Student: The target is a DUF2188 domain-containing protein from Actinomycetes, possibly just one domain of it, and the binder is a nanobody.

Target sequence: MTWYWRFLDPDGELMKDDDGGPAGRGVEFPTQSDAESWIGEHWRHLAESGVDSVILYEDERQVYGPMSLQPPE

Starting nanobody: QVQLQESGGGLVQAGGSLRLSCAASGNTSSIVRMGWYRQAPGKEREFVAGIFFGVTYYADSVKGRFTISRDNAKNTVYLQMNSLKPEDTAVYYCAALTRYSSPYYWGQGTQVTVSS

Predicted complex (target, then binder):
Amino acid sequence: MTWYWRFLDPDGELMKDDDGGPAGRGVEFPTQSDAESWIGEHWRHLAESGVDSVILYEDERQVYGPMSLQPPE
Amino acid sequence: QVQLQESGGGLVQAGGSLRLSCAASGNTSSIVRMGWYRQAPGKEREFVAGIFFGVTYYADSVKGRFTISRDNAKNTVYLQMNSLKPEDTAVYYCAALTRYSSPYYWGQGTQVTVSS
């Protein structure tokens, strides 16, 4: 089982890396807790890089999201 | 649905300490982010401290003086406020976000007054 995030821009579009694949591909976690802790550590950098929301996946299954990285109003 | 209730506010002299509590009830297992905001009279509400998936972060104005913590068993977040200054006087609000990108939930606020 492989846990990972996908990142959406402010328009709700999947963000891509330089190779045209999903941004953050190759950053994978063995557990949901590891994936969630990683977001807690990196959300500010992600938001500064243009990430508006994130979706959590386990293999092919969407677990939850989009979850906003934005502060309240 | 999530409900938040703050407590622990009051009057304290400059240099003193207070501990605020924010108890969450309802669908608390969905909460991924909690934090404290404050609003002084005539000013806009401002961020104080937060915790997101167990990682804490602070406004520069309170770093080193305030500490946020969470007791998951009690669904309660705390704000330990030390070395209080008159400038910390405000209504303090607790806020929470669930993993489903819902609007933030807000408490009713608790008054903190720091006298010189």
């Amino acid at each position: 089982m492989t846990w990972y995030w996908r990142f959406l821009d402010p328009d709700g579009e999947l963000m891509k890396d330089d190779d045209g694949g999903p941004a953050g591909r190759g950053v994978e976690f063995p557990t949901q807790s590891d994936a969630e802790s990683w977001i807690g550590e990196h959300w500010r950098h992600l938001a500064e890089s243009g990430v508006d929301s994130v979706i959590l996946y386990e293999d092919e299954r969407q677990v939850y999201g989009p979850m906003s990285l934005q502060p309240p109003e | 649905q999530v409900q938040l209730q703050e407590s622990g506010g009051g009057l304290v002299q400059a240099g003193g300490s207070l501990r605020l509590s924010c108890a969450a009830s309802g669908n608390t297992s969905s909460i991924v982010r909690m934090g404290w905001y404050r609003q002084a009279p005539g000013k806009e509400r401002e961020f104080v401290a937060g915790i997101f998936f167990g990682v804490t972060y602070y406004a520069d104005s309170v770093k080193g003086r305030f500490t946020i913590s969470r007791d998951n068993a009690k669904n309660t977040v705390y704000l330990q406020m030390n070395s209080l200054k008159p400038e910390d006087t405000a209504v303090y609000y607790c806020a929470a976000l669930t993993r489903y990108s819902s609007p933030y939930y807000w408490g009713q606020g608790t008054q903190v007054t720091v006298s010189s």

Where do they meet?

Tutor: Along the target's helical stretch from Glu36 to Arg44, its strand residue Tyr64, and the loop running on to Pro72. Nanobody numbering is simply sequential. All structures and binding outcomes here are predicted, not measured. Each design is compared with its parent, the best so far.

Student: The binder's Tyr104, in CDR3, hydrogen-bonds to the target's Gln70 backbone and rests against Pro71 and Pro72. Could Tyr104→Asp boost binding?

Tutor: No, predicted binding falls sharply, and no reliable pose emerges. A small carboxylate probably cannot replace an aromatic ring against prolines.

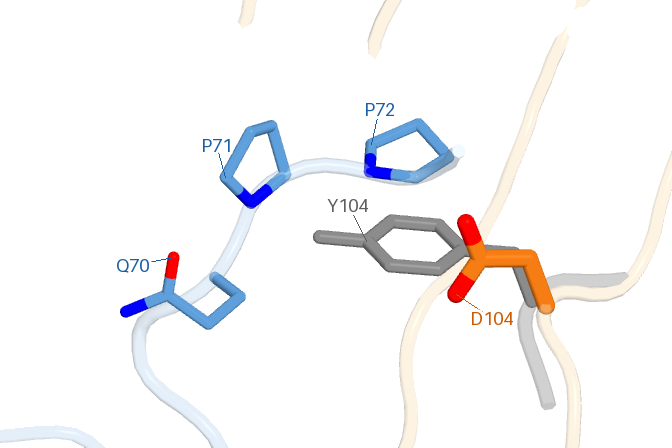
Tyr104→Asp overlaid on the parent's pose near Gln70, Pro71 and Pro72, with the old side chain gray, the new one orange and target residues blue. In every panel, a dashed line is a polar contact in that particular model; the description keeps to bonds found in a majority of the models.

Student: In CDR3, Arg99 leans on the target's Tyr64, and Ser101 hydrogen-bonds to its Pro66 backbone. True or false: Arg99→Leu with Ser101→Arg binds about as well as the parent?

Tutor: False; it is predicted to bind far worse, with no dependable placement. Losing the charge beside Tyr64 or crowding the backbone contact could each be responsible.

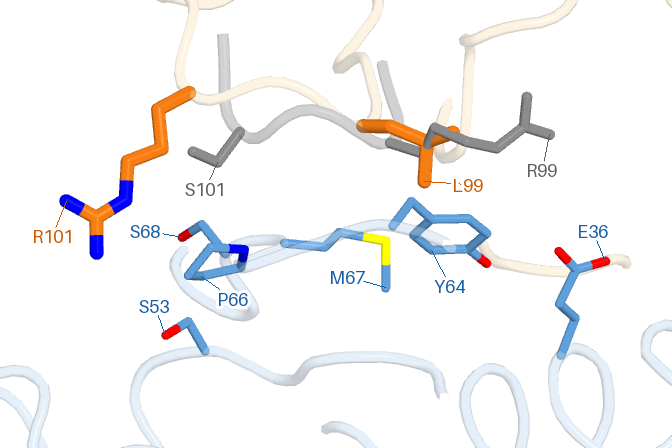
Arg99→Leu and Ser101→Arg on the parent's pose, near the target's Tyr64, Pro66 and Met67.

Student: In CDR2, Phe52 nestles among the target's Ile39, Trp43, Met67 and Leu69, while Tyr57 meets Trp43 and Arg44. How does binding shift with Phe52→Tyr and Tyr57→Glu?

Tutor: Steeply downward in the prediction, leaving the pose uncertain. A hydroxyl may suit that greasy patch poorly, or Trp43 may miss its aromatic partner.

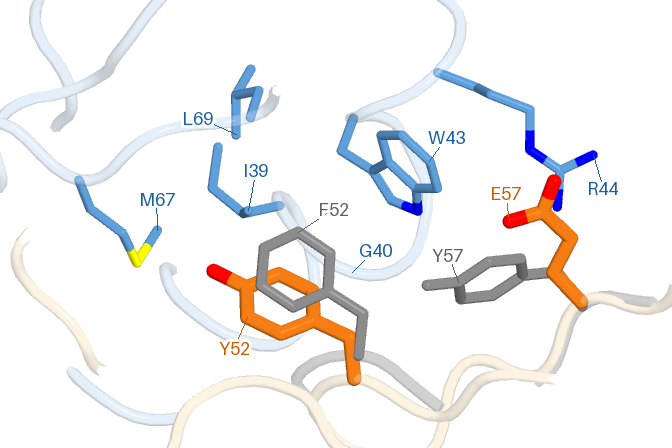
Phe52→Tyr and Tyr57→Glu on the parent's pose, near the target's Ile39, Trp43, Arg44 and Met67.

Student: Neighboring Phe53 covers the target's Glu36, Ile39 and Met67. Is Phe52→Ile with Phe53→Tyr affinity-enhancing, affinity-reducing or neutral?

Tutor: Strongly affinity-reducing, as modelled, and without a trustworthy pose. The paired phenyl rings may fit this surface closely, though either mutation could be the cause.

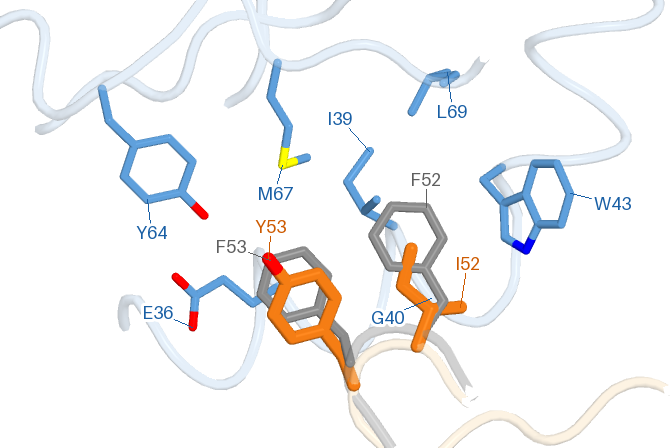
Phe52→Ile and Phe53→Tyr on the parent's pose, near the target's Glu36, Ile39, Trp43 and Met67.

Student: CDR3's Ser102 has no steady partner, and Tyr104 lies along the target's Gln70 to Pro72. Would Ser102→Asn with Tyr104→Trp impair recognition?

Tutor: No, predicted recognition improves, and this becomes the parent. Asn102 grazes the target's Pro66, Met67 and Ser68. Trp104 keeps only the Pro72 contact, and the binder's Tyr57 leaves Arg44. A broad ring against proline may help, but neither mutation can take the credit alone.

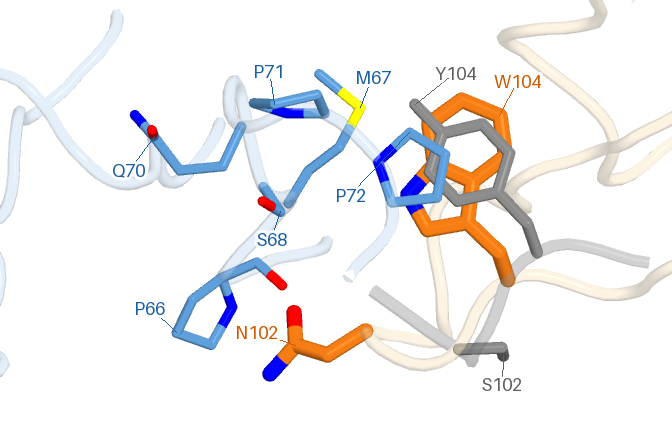
Ser102→Asn and Tyr104→Trp beside the target's Pro66 to Ser68 and Gln70 to Pro72.

Student: Pro103, between them, makes no lasting target contact. Does Pro103→Arg give a stronger binder, a weaker one, or no change?

Tutor: Essentially no predicted change, so the parent stays. Arg103 finds no partner either, which probably explains the tolerance, although Asn102 gains a hydrogen bond to the target's Ser68 backbone.

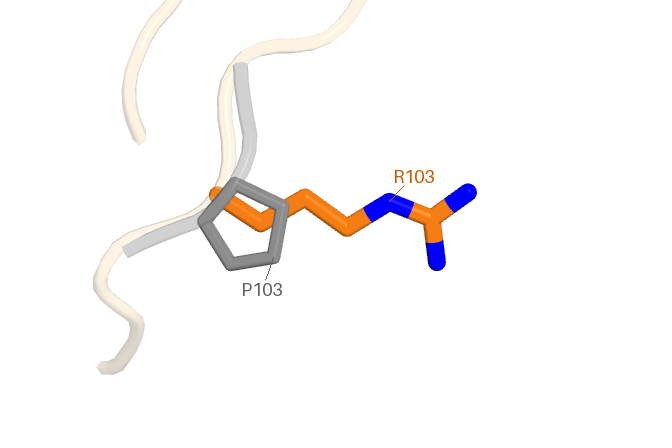
Pro103→Arg, with no target residue close enough to draw.

Student: Val55 in CDR2 sits against the target's Gly40 and Glu41. Could Val55→Ala strengthen binding?

Tutor: No, predicted binding stays level, and we keep valine. Alanine touches only Gly40, suggesting that the Glu41 contact adds little.

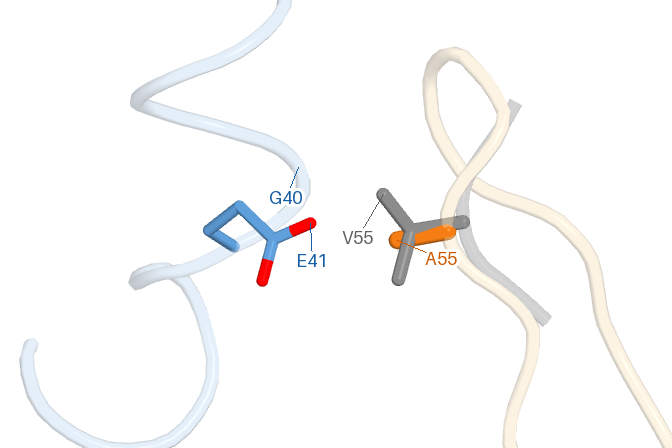
Val55→Ala beside the target's Gly40 and Glu41.

Student: Back to Arg99, on the target's Tyr64. Suppose I claim that Arg99→Lys and the parent bind about equally.

Tutor: True, by the prediction, and arginine stays. Lysine also lies against Tyr64, plausibly because both offer a long chain and a positive charge to the ring.

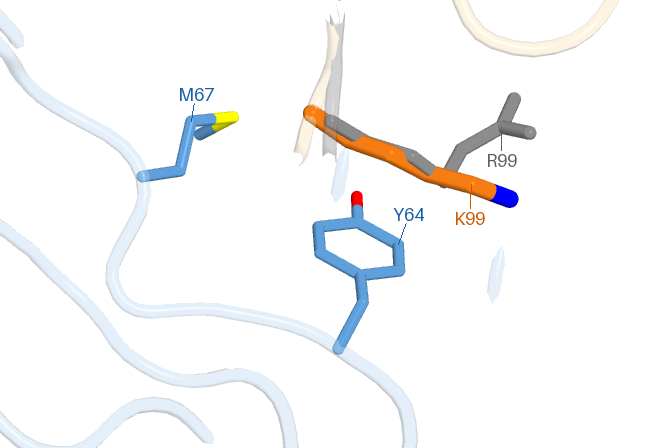
Arg99→Lys beside the target's Tyr64 and Met67.

Student: Which way, if any, does binding move with Arg99→Pro at that same contact?

Tutor: Far downward, the prediction says, with no convincing pose. Proline lacks both reach and charge, and may also bend CDR3.

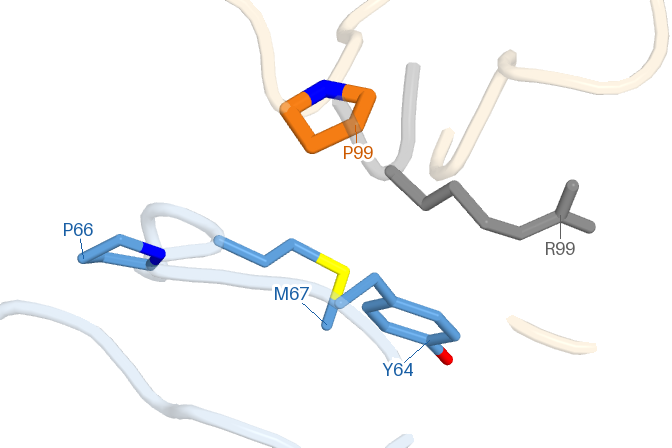
Arg99→Pro on the parent's pose, near the target's Tyr64, Pro66 and Met67.

Student: How would you classify Arg99→Gln, again opposite Tyr64?

Tutor: As markedly affinity-reducing in the model, and the placement is unreliable. Glutamine is fairly long and polar but neutral, so positive charge looks like the important feature.

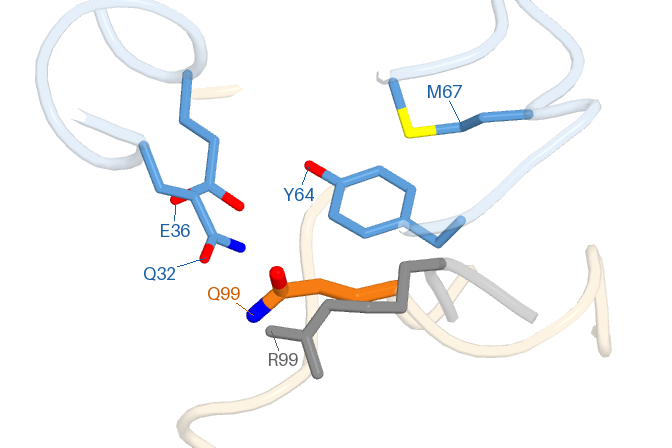
Arg99→Gln near the target's Gln32, Glu36, Tyr64 and Met67.

Student: Take Phe52 alone, in the target's patch around Ile39 and Trp43. Is it true that Phe52→Thr impairs recognition?

Tutor: True, and severely, as computed; no clear pose remains. Small, polar threonine probably leaves that hydrophobic surface uncovered.

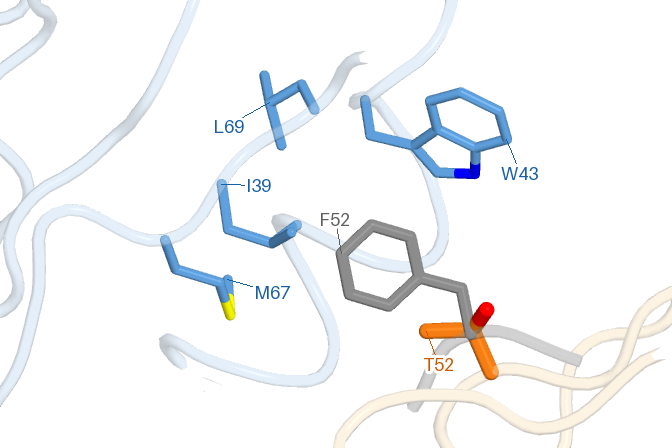
Phe52→Thr on the parent's pose, near the target's Ile39, Trp43, Met67 and Leu69.

Student: Leu97 in CDR3 only brushes the target's Ser68. Where does Leu97→Asp belong: stronger, weaker or unchanged?

Tutor: Stronger, as predicted, making it the new parent. Asp97 still only brushes Ser68, while the binder's Tyr57 regains the target's Arg44. Aspartate may suit these polar surroundings, but the contacts don't settle the reason.

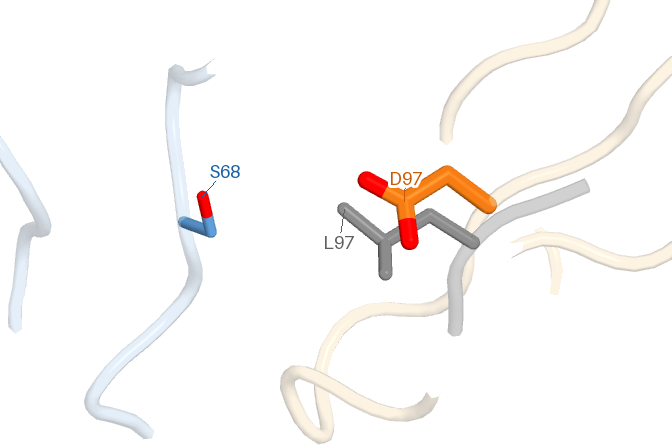
Leu97→Asp beside the target's Ser68.

Student: Thr56 in CDR2 has no regular contact with the target. Might Thr56→Pro improve binding?

Tutor: Yes, predicted binding improves, and proline is carried forward. It has no steady partner either. Elsewhere, the binder's Val32 now meets the target's Met67, and the binder's Arg45 loses a hydrogen bond to the target's Glu73 backbone. Proline perhaps stiffens CDR2 in a useful shape.

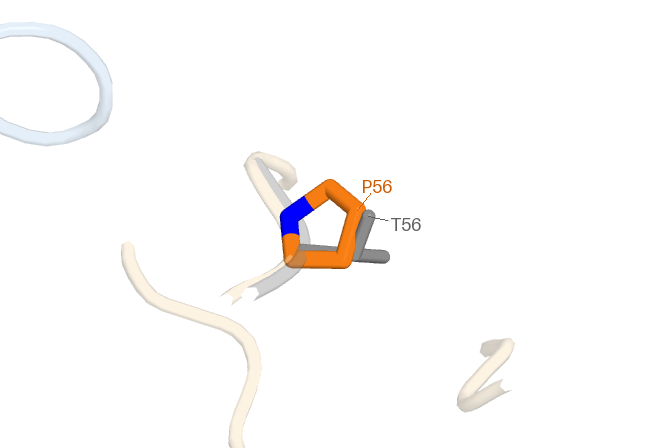
Thr56→Pro, with no target residue within drawing range.

Student: Now Val55→Arg, over the target's Gly40 and Glu41, with Pro56→Thr just off the interface. It binds about like the parent: true or false?

Tutor: False; modelled binding is much worse. Arg55 keeps both contacts, hydrogen-bonds to the target's Ser37 and forms a salt bridge with Glu41, but the binder's Phe52 loses Ile39. The new polar bonds apparently cannot offset disturbed packing, which could stem from arginine's bulk or the missing proline.

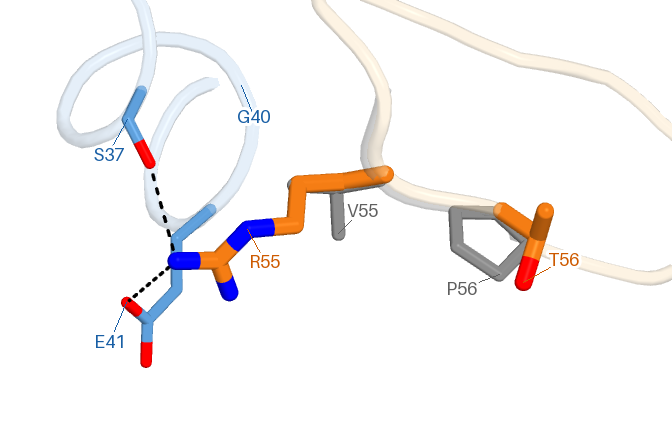
Val55→Arg and Pro56→Thr near the target's Ser37, Gly40 and Glu41.

Student: Phe53 lies on the target's Glu36, Ile39 and Met67, and Ser101 bonds to its Pro66 backbone. What happens to binding with Phe53→Trp and Ser101→Gly?

Tutor: It is expected to drop a long way, with no secure pose. Tryptophan may be too bulky, and glycine removes a hydroxyl and loosens the loop; their effects can't be separated.

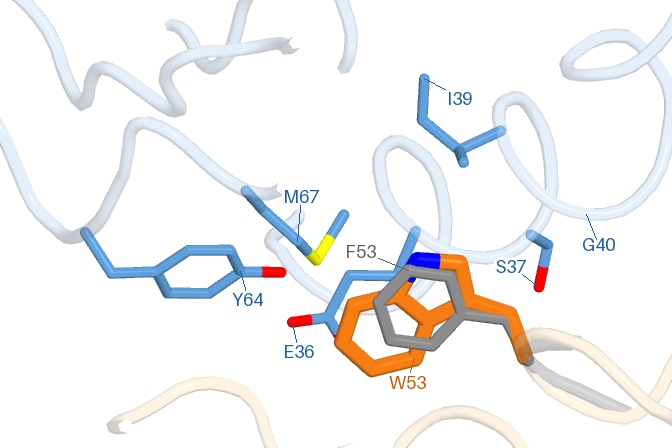
Phe53→Trp on the parent's pose, near the target's Glu36, Ile39, Tyr64 and Met67.

Student: Consider Val55→Thr, at the target's Gly40 and Glu41, with Asp97→Ser, at the edge of its Ser68. Enhancing, reducing or neutral?

Tutor: Strongly reducing for predicted affinity. Thr55 keeps valine's contacts, but Ser97 no longer reaches the target steadily. The binder's Val32 loses Met67, and its Phe52 loses Ile39. Since alanine is tolerated at 55, losing aspartate is a plausible cause, though threonine's polarity could also matter.

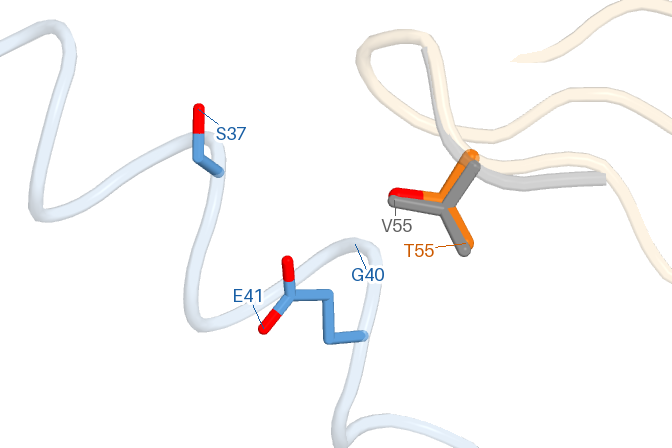
Val55→Thr beside the target's Ser37, Gly40 and Glu41.

Student: Would Phe52→Leu hurt recognition, where the ring touches the target's Ile39, Trp43, Met67 and Leu69?

Tutor: Yes, predicted recognition suffers greatly. Leucine contacts only Gly40 and Trp43, and the binder's Arg33 loses its hydrogen bond to the target's Gln70 backbone. Hydrophobicity alone seems insufficient without the ring's size and shape.

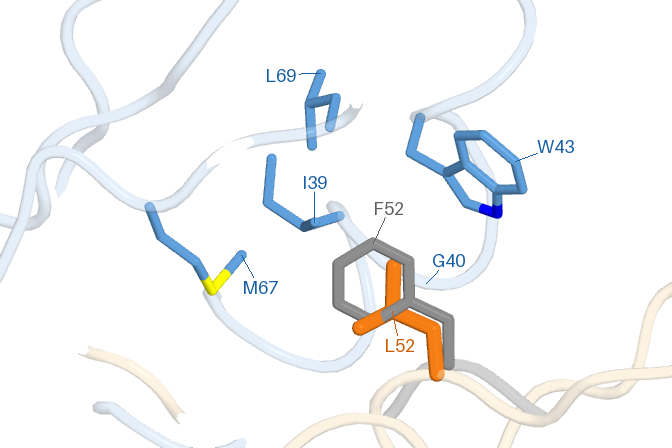
Phe52→Leu among the target's Ile39, Gly40, Trp43, Met67 and Leu69.

Student: Which design is best overall?

Tutor: The one carrying Thr56→Pro, Leu97→Asp, Ser102→Asn and Tyr104→Trp. It is predicted to bind far better than the start, with a confidently modelled interface.

Final sequence: QVQLQESGGGLVQAGGSLRLSCAASGNTSSIVRMGWYRQAPGKEREFVAGIFFGVPYYADSVKGRFTISRDNAKNTVYLQMNSLKPEDTAVYYCAADTRYSNPWYWGQGTQVTVSS

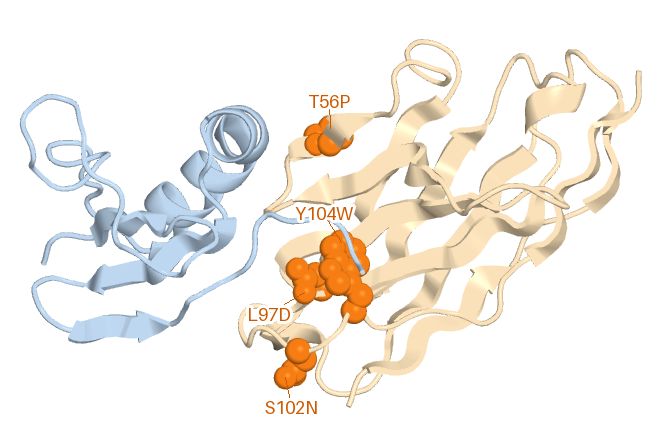
The whole final complex, with the target pale blue, the binder pale orange and side chains that differ from the start as orange spheres.

Student: So what does this target want from a binder?

Tutor: The predictions favor phenylalanine at binder position 52, spanning the target's Ile39, Trp43, Met67 and Leu69, with Phe53 and Tyr57 alongside. They favor arginine or lysine at 99 against Tyr64, an aromatic ring at 104 against Pro72, and valine or alanine at 55 over Gly40. The binder's Arg33 and Ser101 bond to the target's loop backbone, its Tyr37 and Trp106 also meet Pro72, and Pro56 and Asp97 seem to help indirectly.

They argue against smaller side chains at 52, neutral ones at 99 and aspartate at 104. Positions 53, 57 and 101 change only in paired mutations, so their requirements are less certain. A new salt bridge looks like a poor trade if the hydrophobic packing slips.